# Side-chain changes in a minibinder for a carboxymuconolactone decarboxylase protein

The target is a bacterial carboxymuconolactone decarboxylase protein: MNAERYERGARMLAAVDGVAGLEVVETLAKSFPDFARYVVEFPFGDIYTREGLGLRERELATVAALCALGNALSQLRVHVHAALHVGCKPGEVVEVVMQMAVYAGFPAALNGLSVVREVFAETGIQLPLD

The starting design is a 70-residue minibinder: SEEERKKERREKEKRFLELIFEAVEEALAILYDKKKKGGKLTKKERKRIKHLEKKKQSVLDAQEELRKAQ

Modelled complex:
Amino acid sequence: MNAERYERGARMLAAVDGVAGLEVVETLAKSFPDFARYVVEFPFGDIYTREGLGLRERELATVAALCALGNALSQLRVHVHAALHVGCKPGEVVEVVMQMAVYAGFPAALNGLSVVREVFAETGIQLPLD
Amino acid sequence: SEEERKKERREKEKRFLELIFEAVEEALAILYDKKKKGGKLTKKERKRIKHLEKKKQSVLDAQEELRKAQ
Repeated sequence: MNAERYERGARMLAAVDGVAGLEVVETLAKSFPDFARYVVEFPFGDIYTREGLGLRERELATVAALCALGNALSQLRVHVHAALHVGCKPGEVVEVVMQMAVYAGFPAALNGLSVVREVFAETGIQLPLD
Repeated sequence: SEEERKKERREKEKRFLELIFEAVEEALAILYDKKKKGGKLTKKERKRIKHLEKKKQSVLDAQEELRKAQ
């Protein structure tokens, strides 16, 4: 077991979603500790630490993917929050989700916008955006 | 060995608790700075402070339990 891999992933997780991200993993670890370790080490330790793409771009791409899947709205909520945390503008998040109407259809986009509305309400971002 | 794996898990837990504490402190500092500078906290921001303070205490308790186990 590589302790550096875990440390790198935990630092990246904190950078991506702060307290909320750490709480998700903390809760997961109570029931599924090996899987929680996999979440820290591989996505955050191995993938997100690569230099080829910045955190803003990674979170916008993640929001797009989760919205387009259509069945991952709880994870979409996490990553809309994470996108804001890493500095994406609210308008950028809205644009990504609206764009999914083109590639995943209006139902996926409408469900995604519902998630965006809920997260923005929780974080004090007023809609409509100017 | 079994003892080595157990020690490694405790060290990872210790580090994870440190990161949660740091993240909670940073989030609280932002909210308290807004309040100190005369900004009004929304109902949701006040709820956020309550959650973060409860989380801070929970982390301190977990860190103490970990110290007792060593």

The site is a mostly helical surface near the target's N-terminus. Target residues Y6, A10, V19, L22 and V25 offer nonpolar surface, with charged E7, R11, E23, E26 and R37 around them. The binder's first helix meets this site through K12, R15, F16, L19, I20 and V24, while its second helix adds H51, L52 and K55.

All structures and binding effects described here come from computation, not from measurement. Each variant is built on the best design so far, called the reference, and compared with it.

Variant 1. If K12→Q and F16→Q were the only differences from the reference, would binding remain the same? Result: Yes, it is predicted to stay about the same. On the first helix, F16 touches target Y6, A10, L13, L22, V25 and E26, and glutamine keeps only E26. Binder R15 also stops packing against target E7. Q12, however, keeps target Y6, adds R37 and hydrogen-bonds to the backbone of P33, which may offset the losses. Neither mutation is kept.

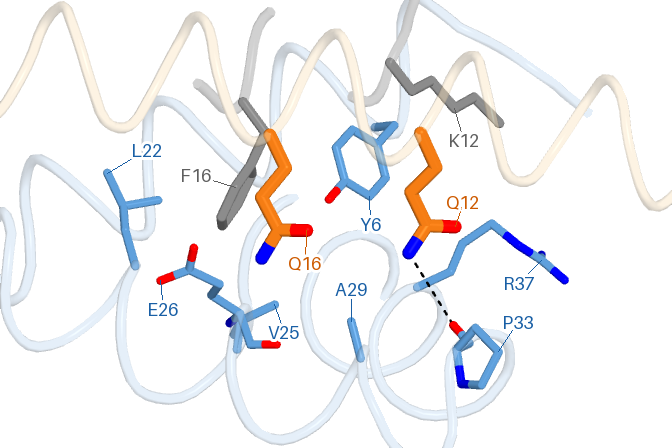
K12→Q and F16→Q, with old side chains in gray, new ones in orange and target residues, including Y6, E26, P33 and R37, in blue. Here and below, any dashes link polar atoms that lie close in one sampled model; the text follows the consensus of the predictions, so the two can differ.

Variant 2. Is the version with L19→F and V24→F a better binder than the reference? Result: No, it is predicted to be poorer. In the reference, binder L19 rests on target A10, and binder V24 on target V19. Two aromatic rings may be too bulky here, but the variant cannot be placed reliably on the target, so its contacts are unknown.

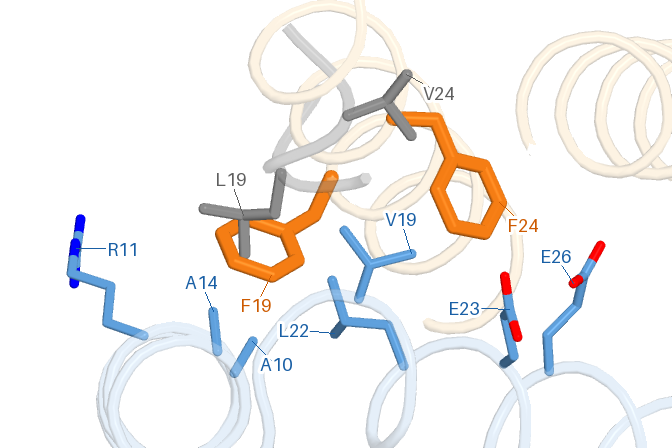
L19→F and V24→F with target A10, A14, V19 and L22.

Variant 3. Can L19→E with K55→E be regarded as beneficial for engaging the target? Result: No, the pair is predicted to be strongly detrimental. The modelled binding position is uncertain, but the old contacts suggest two problems. One glutamate puts a charge where leucine covered target A10. The other replaces a second-helix lysine that lay against target E23 and formed a salt bridge with E26, potentially turning attraction into repulsion.

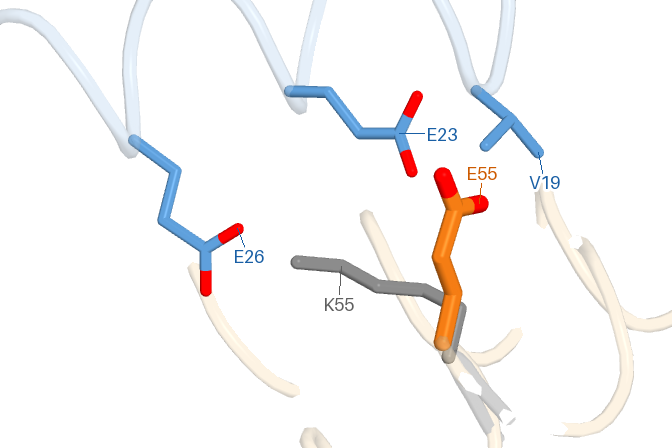
K55→E, with the variant laid onto the earlier design's pose, beside target V19, E23 and E26.

Variant 4. What consequence does K55→M have for binding? Result: Predicted binding becomes weaker. Methionine resembles lysine in length but cannot form the salt bridge with target E26. The positive charge therefore seems to matter, although there is no dependable model of this complex to confirm it.

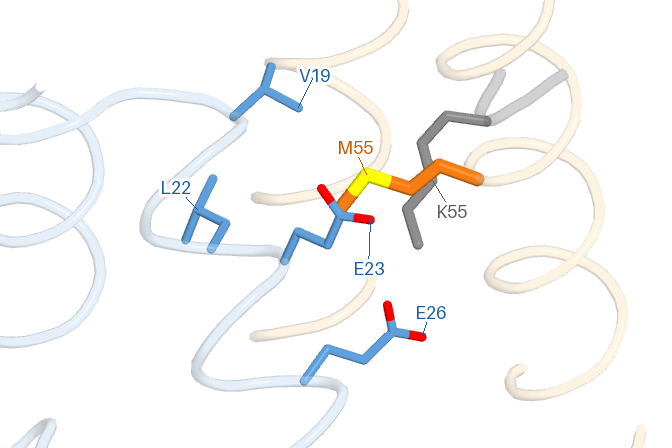
K55→M with target V19, L22, E23 and E26.

Variant 5. Would binding stay the same with L19→F, K44→A and R48→P? Result: No, it is expected to decrease. In the reference, L19 covers target A10, K44 reaches target E122 and the backbone of A121, and R48 only grazes target V19. Proline could disrupt the second helix, and phenylalanine could crowd the interface. With three mutations and no trustworthy placement, the cause stays open.

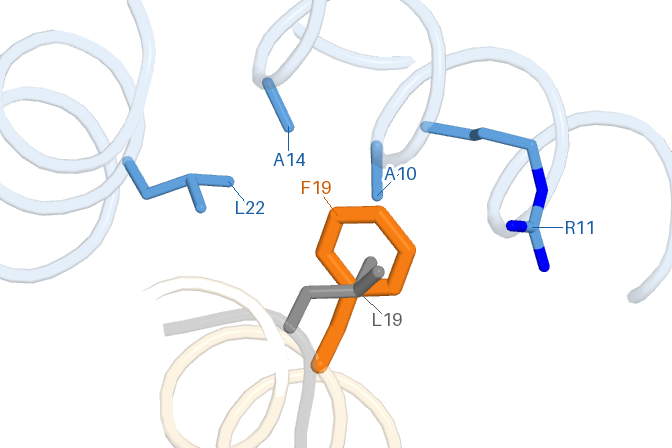
L19→F with target A10, R11, A14 and L22.

Variant 6. Does R15→I make a better binder than the reference? Result: Yes, it is predicted to be far better, and it becomes the new reference. Arginine forms a salt bridge with target E7 but also sits near the positive target R11. Isoleucine keeps the packing against E7 and carries no charge. Relief from repulsion, together with a more nonpolar contact, plausibly outweighs the lost salt bridge. Elsewhere, binder K44 loses its contact with target E122.

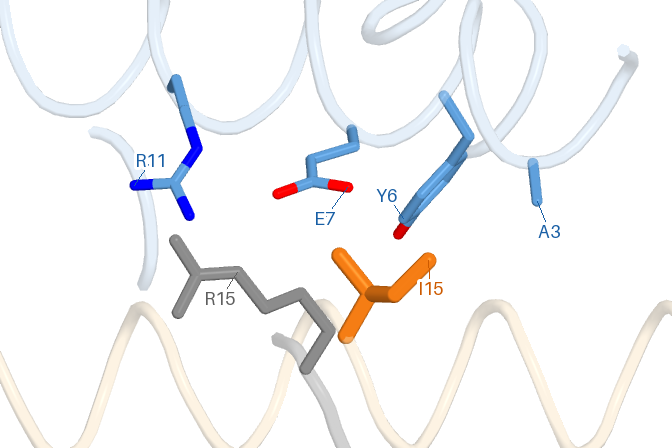
R15→I with target A3, Y6, E7 and R11.

Variant 7. Is V24→L beneficial for engaging the target? Result: No, it is computed to be detrimental. Leucine still meets target V19, but binder L52 loses its hold on that residue, and binder K55 no longer lies against target E23. In this background, the longer side chain may nudge the second helix away.

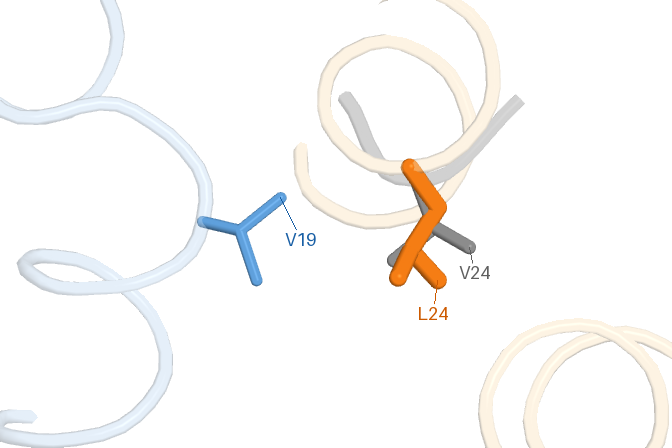
V24→L beside target V19.

Variant 8. What do K12→R, I20→L and K44→A together do to binding? Result: Modelled binding becomes stronger, and all three are carried forward. In the reference, K12 touches target N2, Y6 and R37 and forms a salt bridge with E41. Arginine keeps only Y6 and the like-charged R37. L20 meets target L22 as isoleucine did, and A44 gives up the hydrogen bond to the backbone of target A121. These contacts do not explain the gain or single out a mutation.

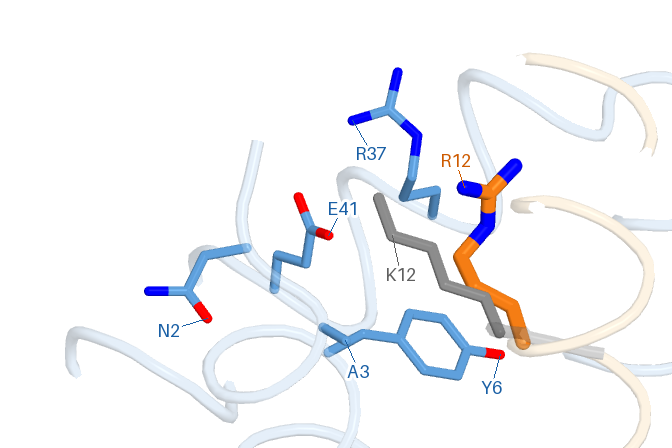
K12→R with target N2, Y6, R37 and E41.

Variant 9. If R12→Y were the only change, would binding remain the same? Result: Yes, the prediction is about the same. Tyrosine keeps target Y6 and R37, adds M1 and removes the like-charge pairing. Binder R9 gains a salt bridge with target D34, while binder I15 and F16 reach target A3 and Y6, respectively. The extra contacts bring no clear advantage, so R12 stays.

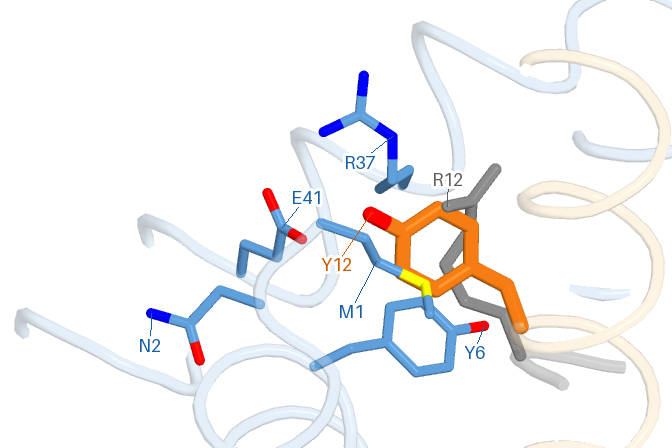
R12→Y with target M1, Y6 and R37.

Variant 10. Is the I15→T version a better binder than the reference? Result: No, they are predicted to be on par. Isoleucine touches target Y6 and E7, whereas threonine reaches only E7. Both are uncharged and branch near the backbone, which may be enough here. I15 is retained.

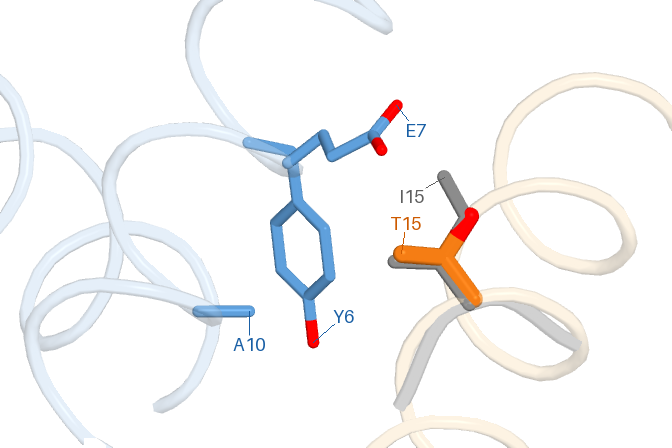
I15→T with target Y6, E7 and A10.

Variant 11. Can F16→M with L20→I be counted as beneficial? Result: No, the pair is inconsequential for predicted binding. Methionine keeps phenylalanine's contacts with target L22 and V25 and trades E26 for Y6, while I20 holds target L22 and picks up E26. Binder R9 and E11 gain target P33 and M1, respectively, and binder K55 loses a salt bridge to target E23. Nonpolar coverage seems broadly preserved, and the reference stands.

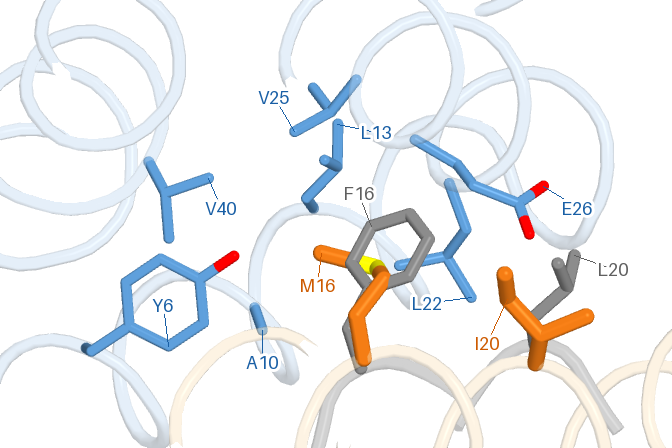
F16→M and L20→I with target Y6, L22, V25 and E26.

Variant 12. What follows from R12→K? Result: Computed binding is essentially unchanged, and R12 stays. Lysine keeps target Y6 and forms a salt bridge with E41. It stops packing against target R37 but remains near its charge. This reversal suggests that K12→R was not the main source of the gain in variant 8.

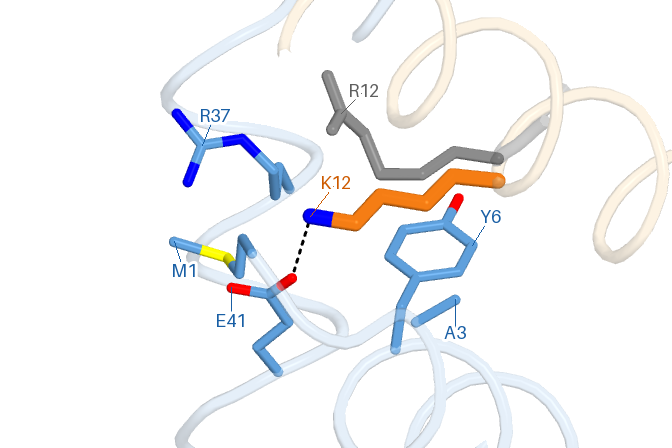
R12→K with target Y6, R37 and E41.

Variant 13. With I15→D as the only difference, would binding hold steady? Result: No, it is predicted to decrease. Aspartate loses isoleucine's packing against target Y6 and E7 and brings a negative charge close to E7. A new salt bridge from binder R9 to target D34 does not make up the difference. With target E7 and R11 both nearby, position 15 appears to suit neither charge.

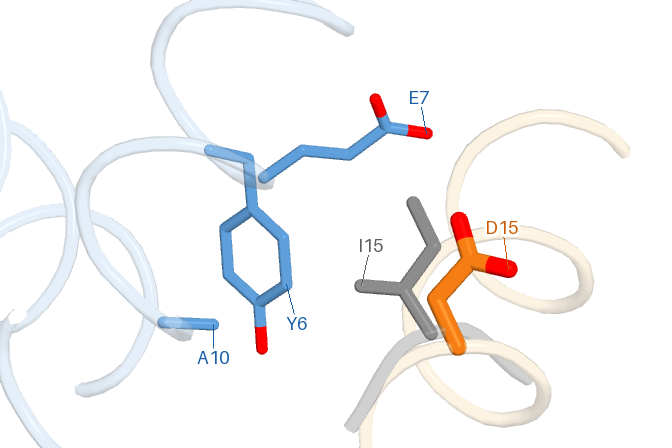
I15→D with target Y6, E7 and A10.

Variant 14. Do L19→V and D33→E give a better binder than the reference? Result: Yes, it is predicted to be better, and it becomes the reference. Binder V19 keeps leucine's contacts with target A10 and R11 and adds target L22. Binder I15 reaches target A3 and binder E22 forms a salt bridge with target R11, although binder A23 eases off target V19. The smaller valine may let the first helix settle more snugly. Position 33 makes no lasting target contact before or after, but its contribution cannot be excluded.

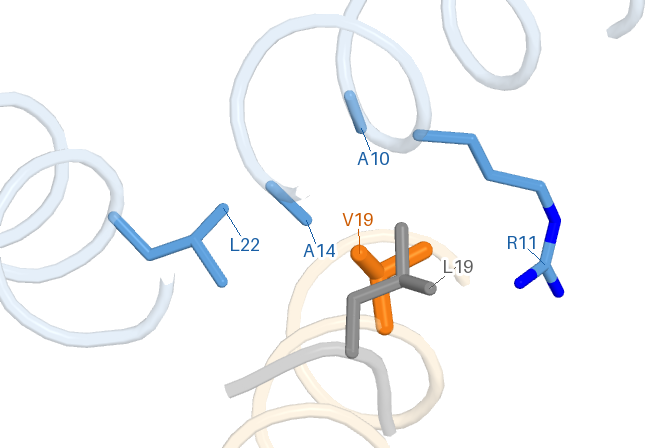
L19→V with target A10, R11, A14 and L22.

Variant 15. Do V24→L and L52→H help engage the target? Result: No, they make little predicted difference and are not kept. Both positions still touch target V19, while binder K55 loses its packing and salt bridge with target E23. Unlike in variant 7, position 52 stays in contact, which may be why L24 is tolerated, though the reference has also changed since then.

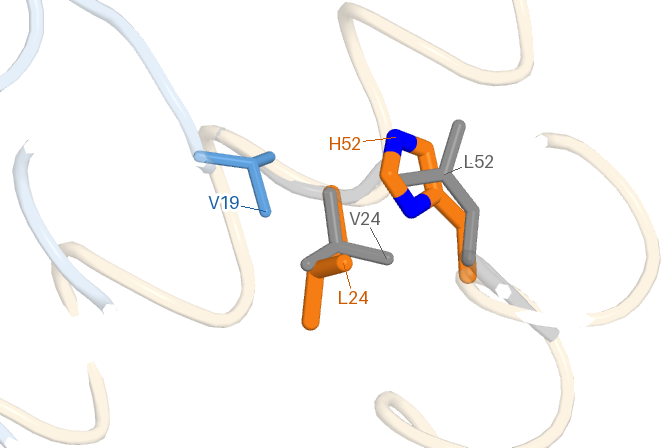
V24→L and L52→H beside target V19.

Variant 16. What consequence do R12→P, I15→H and F16→G have? Result: Predicted binding becomes far weaker. P12 keeps target Y6 but loses R37, and H15 keeps target A3 and E7 but loses Y6. G16 gives up target L22, V25 and E26 and merely brushes Y6. Proline and glycine also tend to destabilize helices, so the first helix may lose structure as well as contact surface.

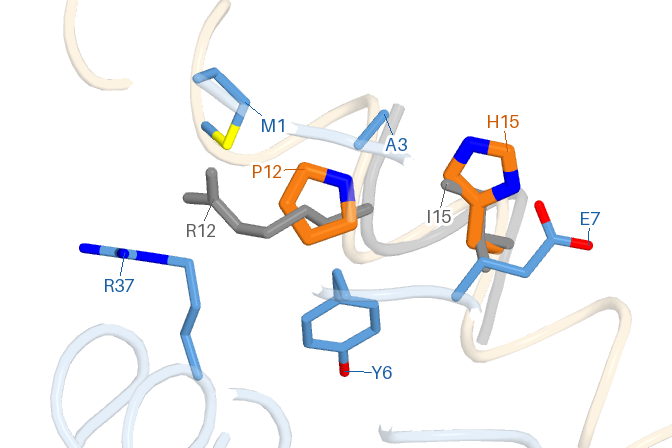
R12→P and I15→H with target A3, Y6, E7 and R37.

Variant 17. Would binding remain the same with E11→Y, F16→D and L52→V? Result: No, it is expected to decrease. Position 11 moves from target M1 to A3, which binder I15 no longer reaches. D16 touches and hydrogen-bonds to target Y6 but leaves L22, V25 and E26, and V52 loses target V19. New contacts from binder A23 to target V19 and from binder H51 to target E23 apparently fail to compensate for the lost nonpolar packing.

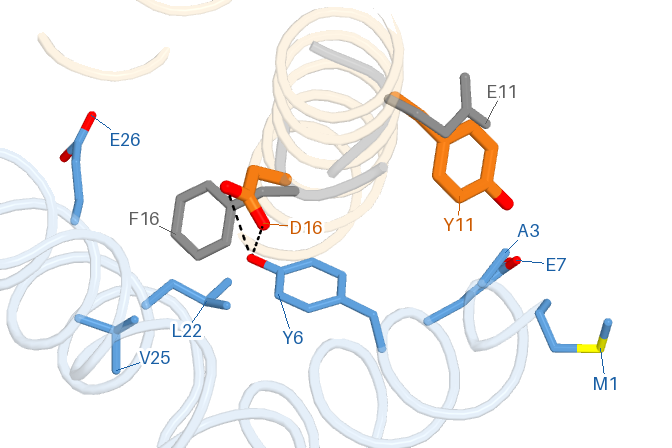
E11→Y and F16→D with target M1, A3, Y6, L22, V25 and E26.

Variant 18. Is the version with L20→M and A23→S a better binder than the reference? Result: No, their modelled binding is on par, and the reference stands. Methionine keeps target L22 and adds E23. Serine, like alanine, only skims target V19 and L22, and it also comes near A14. Both mutations seem mild enough to preserve the fit.

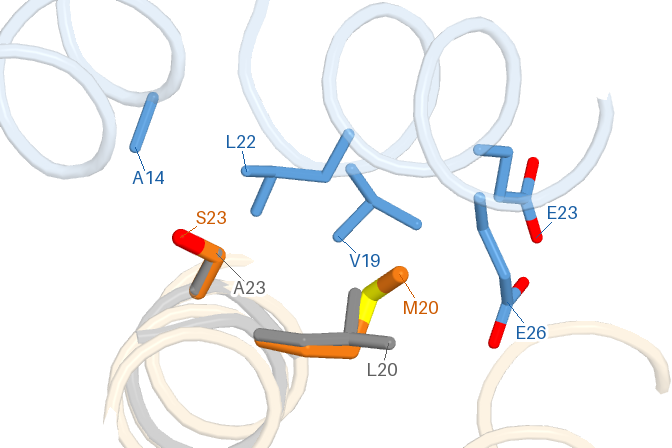
L20→M and A23→S with target A14, V19, L22 and E23.

The best design overall is variant 14, which is predicted to bind far better than the start. It carries K12→R, R15→I, L19→V, I20→L, D33→E and K44→A, and its interface is modelled with confidence.

Its sequence is: SEEERKKERREREKIFLEVLFEAVEEALAILYEKKKKGGKLTKAERKRIKHLEKKKQSVLDAQEELRKAQ

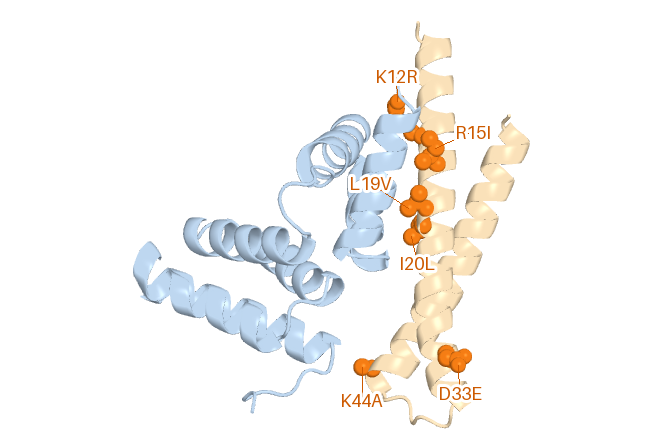
The final complex, with the target in pale blue, the binder in pale orange and side chains that differ from the start as orange spheres.

For this target, the predictions favor a first helix with a largely nonpolar face. The clearest preference is at binder position 15, where uncharged isoleucine or threonine suits the surface around target E7. Phenylalanine or methionine at 16 covers target L22 and V25, although glutamine is tolerated alongside K12→Q in the starting design. The best design has a compact valine at 19, against target A10, R11 and L22. Leucine, isoleucine or methionine can serve at 20, and position 12 accepts several long side chains against target Y6.

Around target V19, the predictions support valine at binder position 24 and a side chain at 52 long enough to reach it, such as leucine. They favor polar residues where the target offers a partner: binder K55 with target E23 and E26, binder H51 with target E23, and binder E22 with target R11.

They argue against a charge at binder position 15 and against removing the positive charge at 55. More tentatively, because these mutations appear only in combinations, they disfavor aromatic or acidic residues at 19, aspartate or glycine at 16, and proline within either helix.